The binder covers a mostly helical face of its target, a response regulator transcription factor from the Terrabacteria group (the sequence may be a single domain of it). This face combines an exposed phenylalanine and other nonpolar side chains with small polar and acidic residues in the helices and neighbouring loops. All structures and binding effects described here are computed, and none has been measured.

Target sequence: MGARILLVEDDPLIVESLTELLVCEGYSVATASTQRDAIERALGDGACRLVLLDISLADGNGFAVCSAVKAERPEVPVIFLTASDDEFNTVTGLTMGADDYVAKPFRPRELLARIAAALRRAQPERRALRLGPLAI

Starting binder, a 71-residue minibinder: SKEELIRIAKELAKELKRLLKEKEGKISKNLRMAAEGAVMAFENNADKYSEEQLIKWIKLGMWLIEKMRQN

Predicted starting complex, target first:
């Protein structure tokens, strides 16, 4: 079916609305509301294809989640959900390996387009072609 | 060497934590969030960082410290 997306968010209204949006688009959605749970689900389930991640978590920090995912599964795209697009959080997220950002309140079509683009870049076929013949 | 980079990064993380306490209420929410996130990411994952990742983190840490001290 559709790609499996891990939604890391502790606001239940955002979780409900995003889950509905993503499921309607054909994605499979798993959720986590804490840093520990997010890392466990992202790394323990090999089926996770993308992480949609709130920077601010009541029990943790989204940058720590992103860093942990990228350290173990760098092929999995991470898109941050942020209350504002500011220099400090942008530079910090890029340093942790983030693939994209979406401001809240998000525009559904923009969010879906960014998710689709990230998944296309992470496709095994495209990654294999990018590696080329030899990596020495 | 990687050992030297880890040592430098640990000192930067210590300084970031010190400034987060000293500058509480004096720095923007976004700067505080970024600094807290950088410290937490390093403390959770530093043993998995390559030399290149350590250098990037060190540059980030120095930049955040600079910005926190300006307030």
């Amino acid at each position: 079916m559709g790609a499996r997306i891990l939604l890391v968010e502790d606001d239940p209204l955002i979780v409900e609305s995003l889950t509905e949006l993503l499921v309607c688009e054909g994605y499979s959605v798993a959720t986590a509301s804490t840093q520990r749970d997010a890392i466990e689900r992202a790394l323990g389930d090999g089926a996770c294809r993308l992480v949609l991640l709130d920077i601010s978590l009541a029990d943790g920090n989204g940058f720590a989640v992103c860093s942990a995912v990228k350290a173990e599964r760098p092929e999995v795209p991470v898109i941050f959900l942020t209350a504002s697009d500011d220099e400090f959080n942008t530079v910090t997220g890029l340093t942790m390996g983030a693939d994209d950002y979406v401001a809240k309140p998000f525009r559904p079509r923009e969010l879906l387009a960014r998710i689709a683009a990230a998944l296309r870049r992470a496709q095994p076929e495209r990654r294999a072609l990018r590696l080329g013949p030899l990596a020495i | 060497s990687k050992e030297e980079l880890i040592r430098i990064a640990k000192e930067l993380a210590k300084e970031l934590k010190r400034l987060l306490k000293e500058k509480e209420g004096k720095i923007s929410k976004n700067l505080r969030m970024a600094a807290e996130g950088a410290v937490m990411a390093f403390e959770n994952n530093a043993d998995k960082y390559s030399e290149e990742q350590l250098i990037k983190w060190i540059k980030l840490g120095m930049w955040l410290i600079e910005k926190m001290r300006q307030n």

The binder initially engages the target through its second and third helices and the loop between them. Each design is made from the running best and compared with it, and all mutations are in the binder.

In silico, N30M with L31Y should lower affinity sharply. In the starting design, these helix 2 positions rest against the target's Asp86 and Phe88, respectively. The variant cannot be placed reliably on the target. The larger side chains may crowd this edge, but their effects cannot be separated.

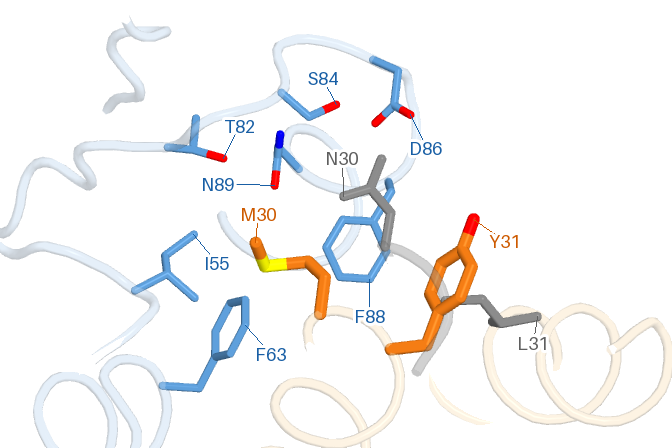
N30M and L31Y near target Asp86, Phe88 and Asn89, with old side chains in gray, new ones in orange and target residues in blue. These views use one predicted model apiece and draw its polar contacts as dashes; the text follows the consensus of the predictions, so the two can differ.

Against the running best, the A41R and L60Y variant loses heavily on predicted affinity. Binder Ala41 lies against target Met96, and Leu60, in helix 3, against target Thr92 and Thr95. No dependable binding mode emerges. A long cation and a bulky ring plausibly fit poorly where compact nonpolar groups sat.

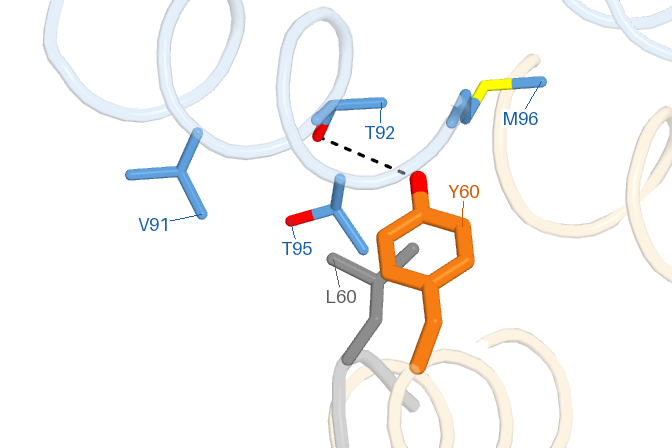
L60Y beside target Val91, Thr92, Thr95 and Met96.

With N45D in helix 2, the binder's predicted affinity rises. The aspartate keeps the asparagine's hydrogen bond to target Ser67, adds one to the backbone of Ala68, and packs against Ser67 and Ala71. A carboxylate is a strong acceptor of similar size to the amide, which may explain the fit. Binder Met33 also gains contact with target Phe63, and binder Tyr49 bonds to the Ala71 backbone, although Lys48 loses its packing against target Glu72. N45D is carried forward.

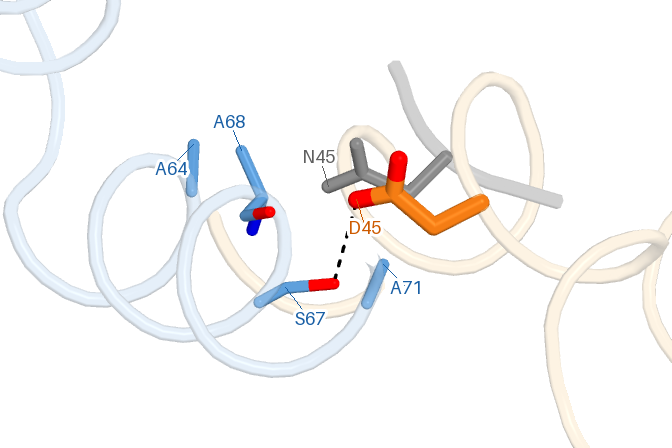
N45D with target Ala64, Ser67, Ala68 and Ala71.

L60V is a probable impairment to binding. Valine still touches target Thr92 and Thr95, but the binder's Ala41 loses target Met96 and its Tyr49 loses the bond to the Ala71 backbone. New contacts, from Tyr49 to target Ser67 and Trp57 to target Thr92, apparently do not compensate. The shorter side chain may change how the helices settle on the target.

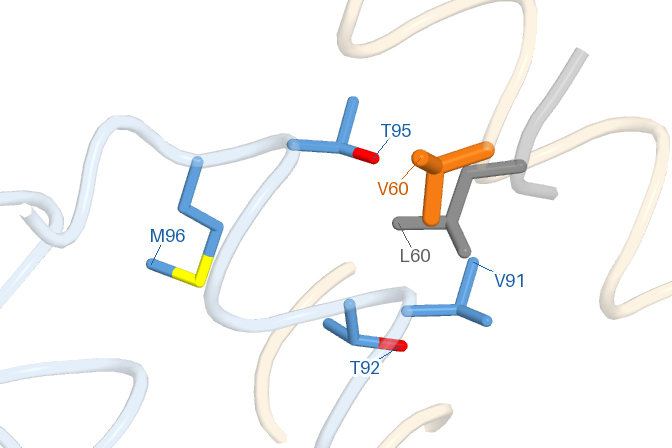
L60V against target Val91, Thr92, Thr95 and Met96.

W63D seems, in the model, to hurt binding severely. Binder Trp63, in helix 3, spreads over target Glu87, Phe88 and Val91, whereas aspartate holds no lasting contact. The likely cost is the loss of a broad nonpolar cover, with an acid placed near Glu87 besides. Helix 2 contacts also rearrange, leaving binder Asp45 close to the like-charged Glu72 of the target.

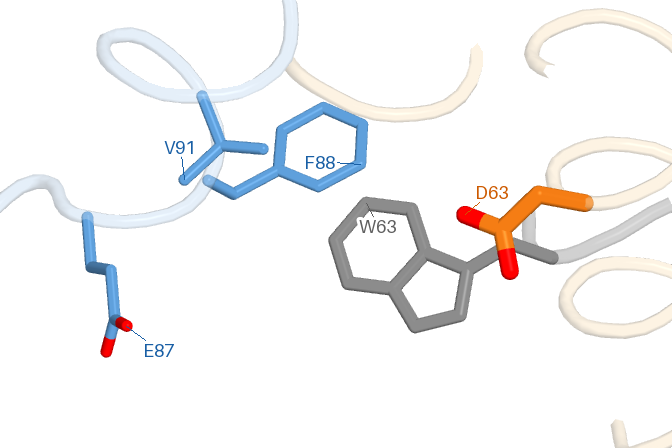
W63D beside target Glu87, Phe88 and Val91.

The combination of G37L, A38I, W63H and K67V amounts to a major predicted downgrade. Binder Gly37 and Ala38 only graze the target around Met96, while Trp63 and Lys67 both lean on its Phe88. The variant finds no well-defined position. It adds bulk to helix 2 while trimming the cover over Phe88, and either could be responsible.

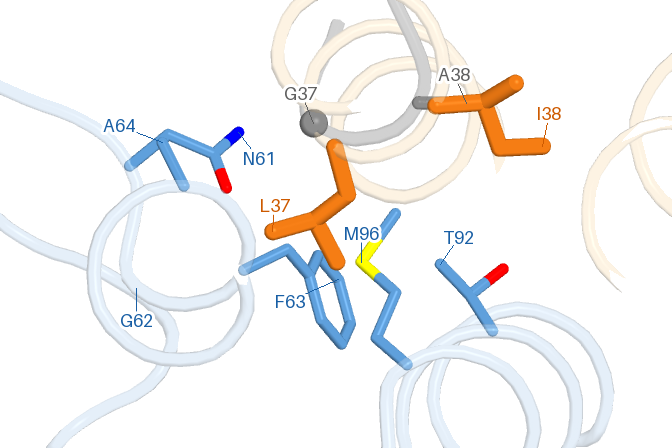
G37L and A38I laid onto the earlier design's pose, near target Asn61, Phe63, Thr92 and Met96.

In silico, M33I with E36L should weaken binding greatly. Binder Met33 contacts target Ser56 and Phe63, and its backbone hydrogen-bonds to Asn61, which binder Glu36 just brushes. The modelled complex becomes uncertain. Branching close to the backbone at 33, or loss of the acid at 36, could contribute.

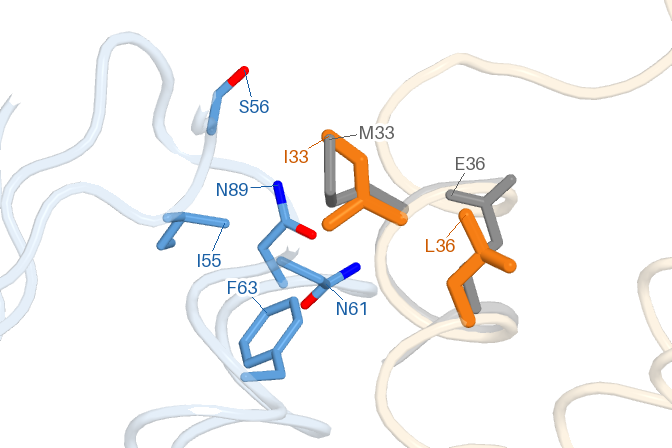
M33I and E36L laid onto the earlier design's pose, near target Ile55, Ser56, Asn61 and Phe63.

Against the running best, the G37M variant falls far behind in predicted affinity. Binder Gly37 makes only glancing contact with target Asn61, Phe63 and Met96, yet methionine here leaves no credible placement. Glycine probably lets helix 2 approach closely, so sparse contact need not mean spare room.

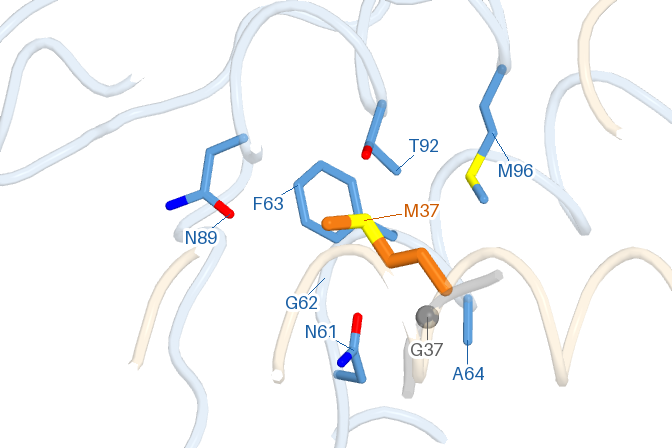
G37M laid onto the earlier design's pose, among target Asn61, Phe63, Ala64 and Met96.

When E36Q, M40L, A41L and Y49W are introduced together, predicted affinity falls steeply. Binder Met40 had rested on target Asn61 and Ala64, and Ala41 on Met96. The binder's loop residue Tyr49 had bonded to the backbone of target Ser67 and Ala71. With no reliable complex to inspect, crowding at 41 or 49 is only one possibility.

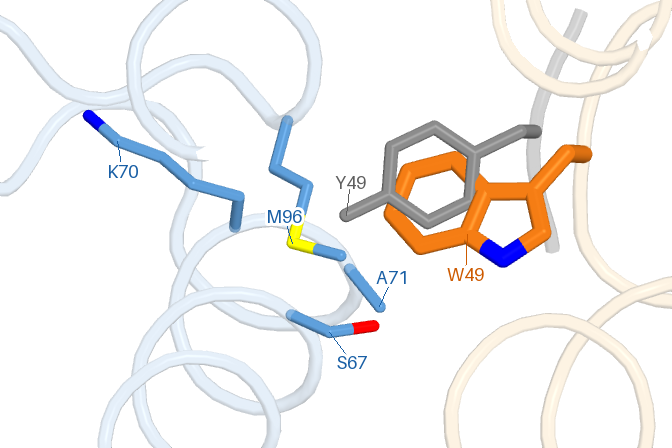
Y49W near target Ser67, Lys70, Ala71 and Met96.

A34S with M40Q is a probable improvement in binding. Serine retains the alanine's packing against target Phe88 and Thr92, and its small polar side chain brings hydrogen bonds to the backbone of Phe88 and Asn89 and to the side chains of Asn89 and Thr92. Glutamine stays on target Ala64 and bonds to Gln35, although binder Met33 loses target Phe63. Both mutations appear to satisfy polar groups without adding much bulk. Neither can be credited alone, and both are carried forward.

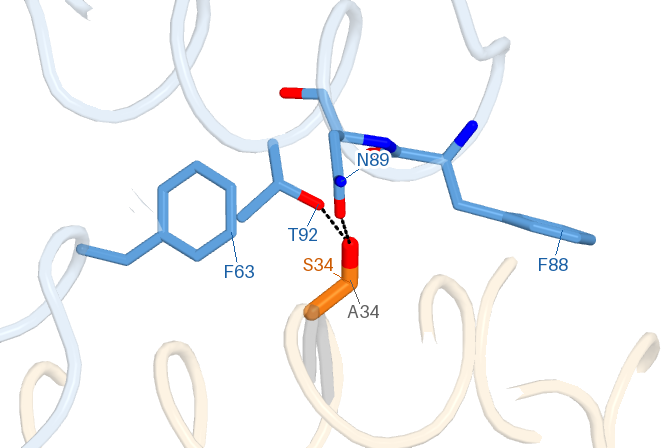
A34S among target Phe63, Phe88, Asn89 and Thr92.

The set N30R, G37Q, K48R and L60M appears computationally to hurt binding badly, and its placement is unresolved. It alters binder Asn30, which hydrogen-bonds to target Asp86 and Asn89, along with Lys48, salt-bridged to target Glu72, and Leu60, seated on the target's threonines. Filling position 37 could be enough to explain this, given G37M.

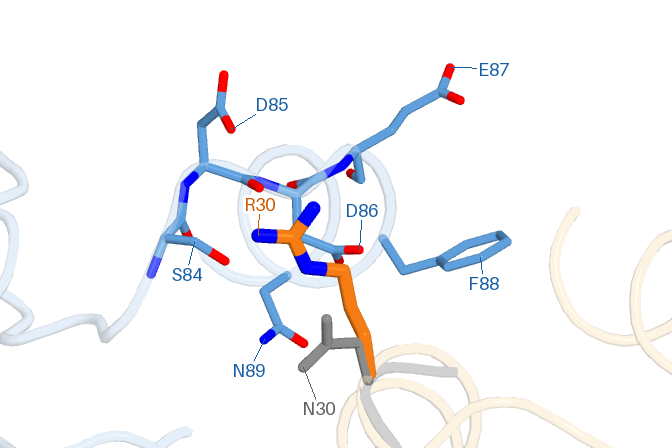
N30R laid onto the earlier design's pose, near target Ser84, Asp86, Phe88 and Asn89.

Together, S34P, W57Y, W63L and K67R represent a large predicted downgrade. Proline touches target Phe63 and Thr92 but forfeits the serine's hydrogen bonds and may distort helix 2. Leucine at 63 keeps only target Phe88, giving up Glu87 and Val91. Arg67 also stays on Phe88, and Tyr57 gains packing and a backbone hydrogen bond at target Met96, apparently too little to offset the losses.

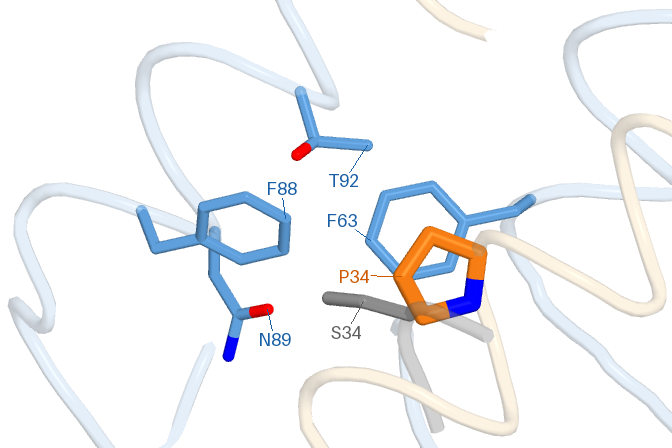
S34P among target Phe63, Phe88, Asn89 and Thr92.

In silico, K29E with L60N should reduce affinity markedly. Binder Lys29 scarcely reaches target Ser56, while Leu60 sits on Thr92 and Thr95. No trustworthy binding mode remains. A shorter, polar residue at 60 is a plausible cause, in keeping with L60V, but the charge reversal at 29 may also matter.

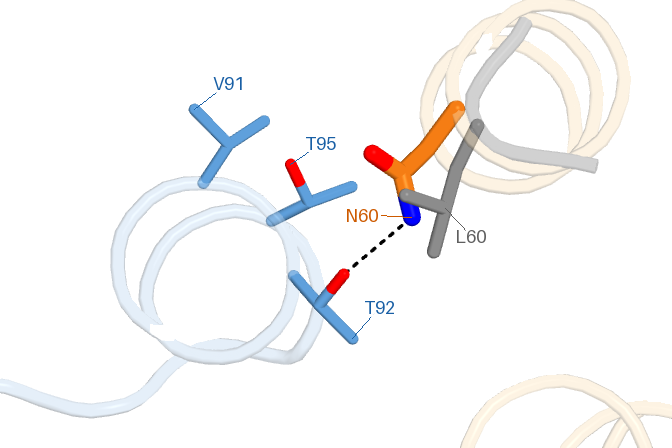
L60N beside target Val91, Thr92 and Thr95.

Against the running best, the E36Y variant loses by a wide predicted margin. Tyrosine lies against target Asn61, which the glutamate hardly touched, and no contact is lost elsewhere. The contacts do not explain this result.

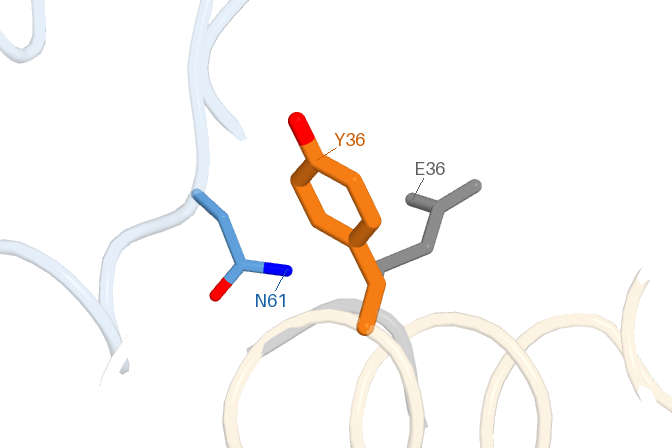
E36Y next to target Asn61.

With L31I, Y49Q, W57N and L60Q, predicted affinity drops sharply and the binder has no settled position. The original side chains meet target Phe88 (from 31), Lys70 and Ala71 (from 49), and Thr92 and Thr95 (from 60), with Trp57 at the fringe of Met96. Making 57 and 60 polar together may strip helix 3 of useful nonpolar surface.

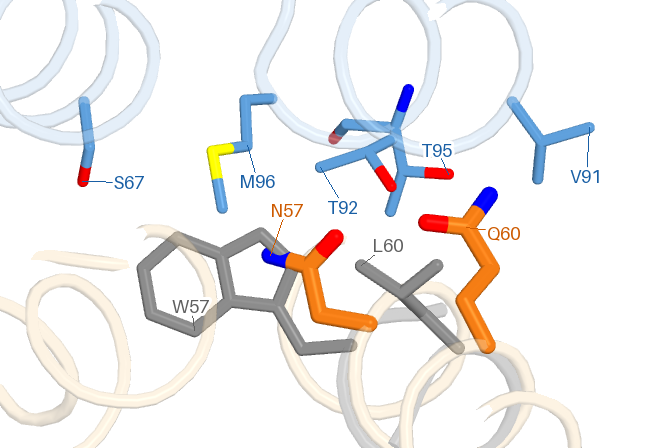
L60Q and W57N laid onto the earlier design's pose, near target Thr92, Thr95 and Met96.

L31Q probably makes no real difference to modelled binding. Glutamine lies against target Phe88 as leucine did, although binder Asp45 loses its packing on target Ser67. The amide's methylene groups may supply enough contact with the ring. The running best is unchanged.

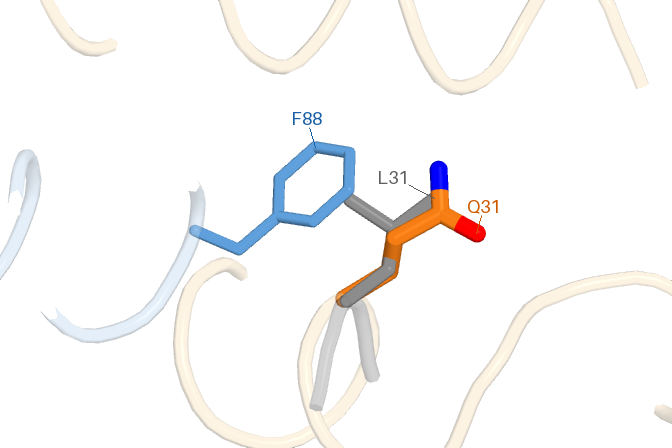
L31Q against target Phe88.

The group N30D, L31Q, M33L and Y49Q seems, by prediction, to help binding. Binder Asp30 keeps the hydrogen bond to target Asn89 and trades the one to Asp86 for one to Ser84, despite the nearby like charge of Asp86. Gln31 remains on target Phe88. Leu33 retains target Ser56 and the backbone bond to Asn61 but no longer packs against Ile55 or Asn61, while Gln49 gives up the tyrosine's bonds and only skims target Ala71. The Ser84 bond may help, but the contacts do not fully account for the gain. All four mutations are carried forward.

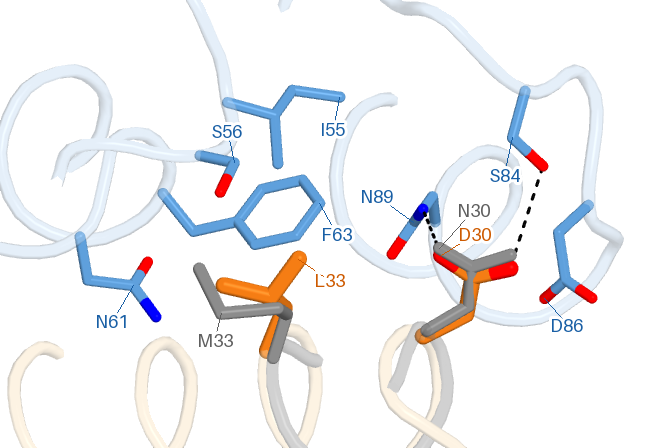
N30D and M33L near target Ser56, Asn61, Ser84, Asp86 and Asn89.

K29R, D45L, K48R and L64K together constitute a steep predicted downgrade. Leu45 touches target Ser67 and Ala71 but cannot make the aspartate's hydrogen bonds, and Arg48 loses the salt bridge to target Glu72. Arg29 remains peripheral. Binder Lys64 gains a hydrogen bond to target Thr92, while binder Ser34 loses its bonds to Phe88 and Asn89. Weakened polar anchoring along helix 2 is the likely explanation.

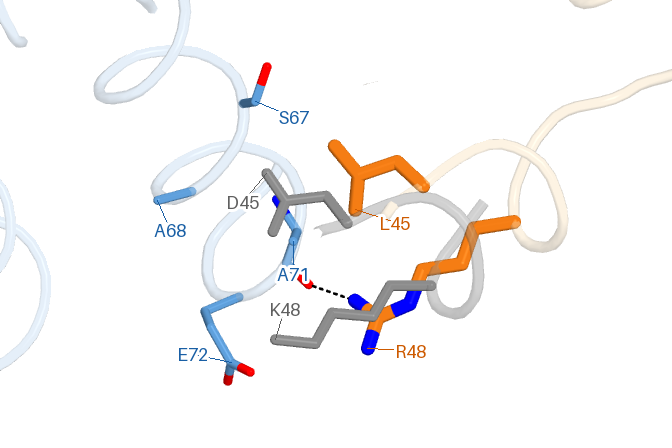
D45L and K48R near target Ser67, Ala68, Ala71 and Glu72.

The best design overall carries N30D, L31Q, M33L, A34S, M40Q, N45D and Y49Q. Its predicted binding is far better than that of the starting design, and its interface is modelled with confidence.

Final binder sequence: SKEELIRIAKELAKELKRLLKEKEGKISKDQRLSAEGAVQAFENDADKQSEEQLIKWIKLGMWLIEKMRQN

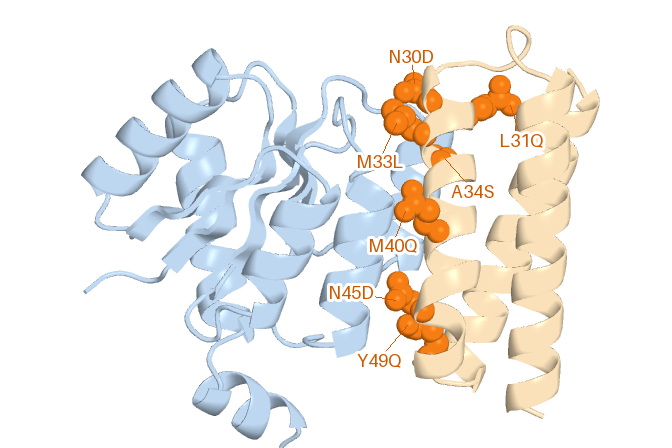
The final complex, with the target in pale blue, the binder in pale orange and side chains that differ from the start as orange spheres.

On this target, the predictions favor compact polar anchors along binder helix 2. These are aspartate at 45 for target Ser67 and the Ala68 backbone, serine at 34 for Asn89 and Thr92, glutamine at 40 for Gln35, aspartate at 30 for Ser84 and Asn89, and lysine at 48 for Glu72. Of these, only Asp45 is supported by a mutation made alone. On helix 3, they favor nonpolar cover, with tryptophan at 63 over the target's Phe88 patch and leucine at 60 on Thr92 and Thr95. Binder position 31 accepts leucine or glutamine, and the tyrosine at 49 appears dispensable.

The predictions argue against filling the space at binder Gly37, shortening Leu60, replacing Trp63 with an acid or placing tyrosine at 36. Larger residues at 41 and proline at 34 also look unfavorable, although they appear only alongside other mutations.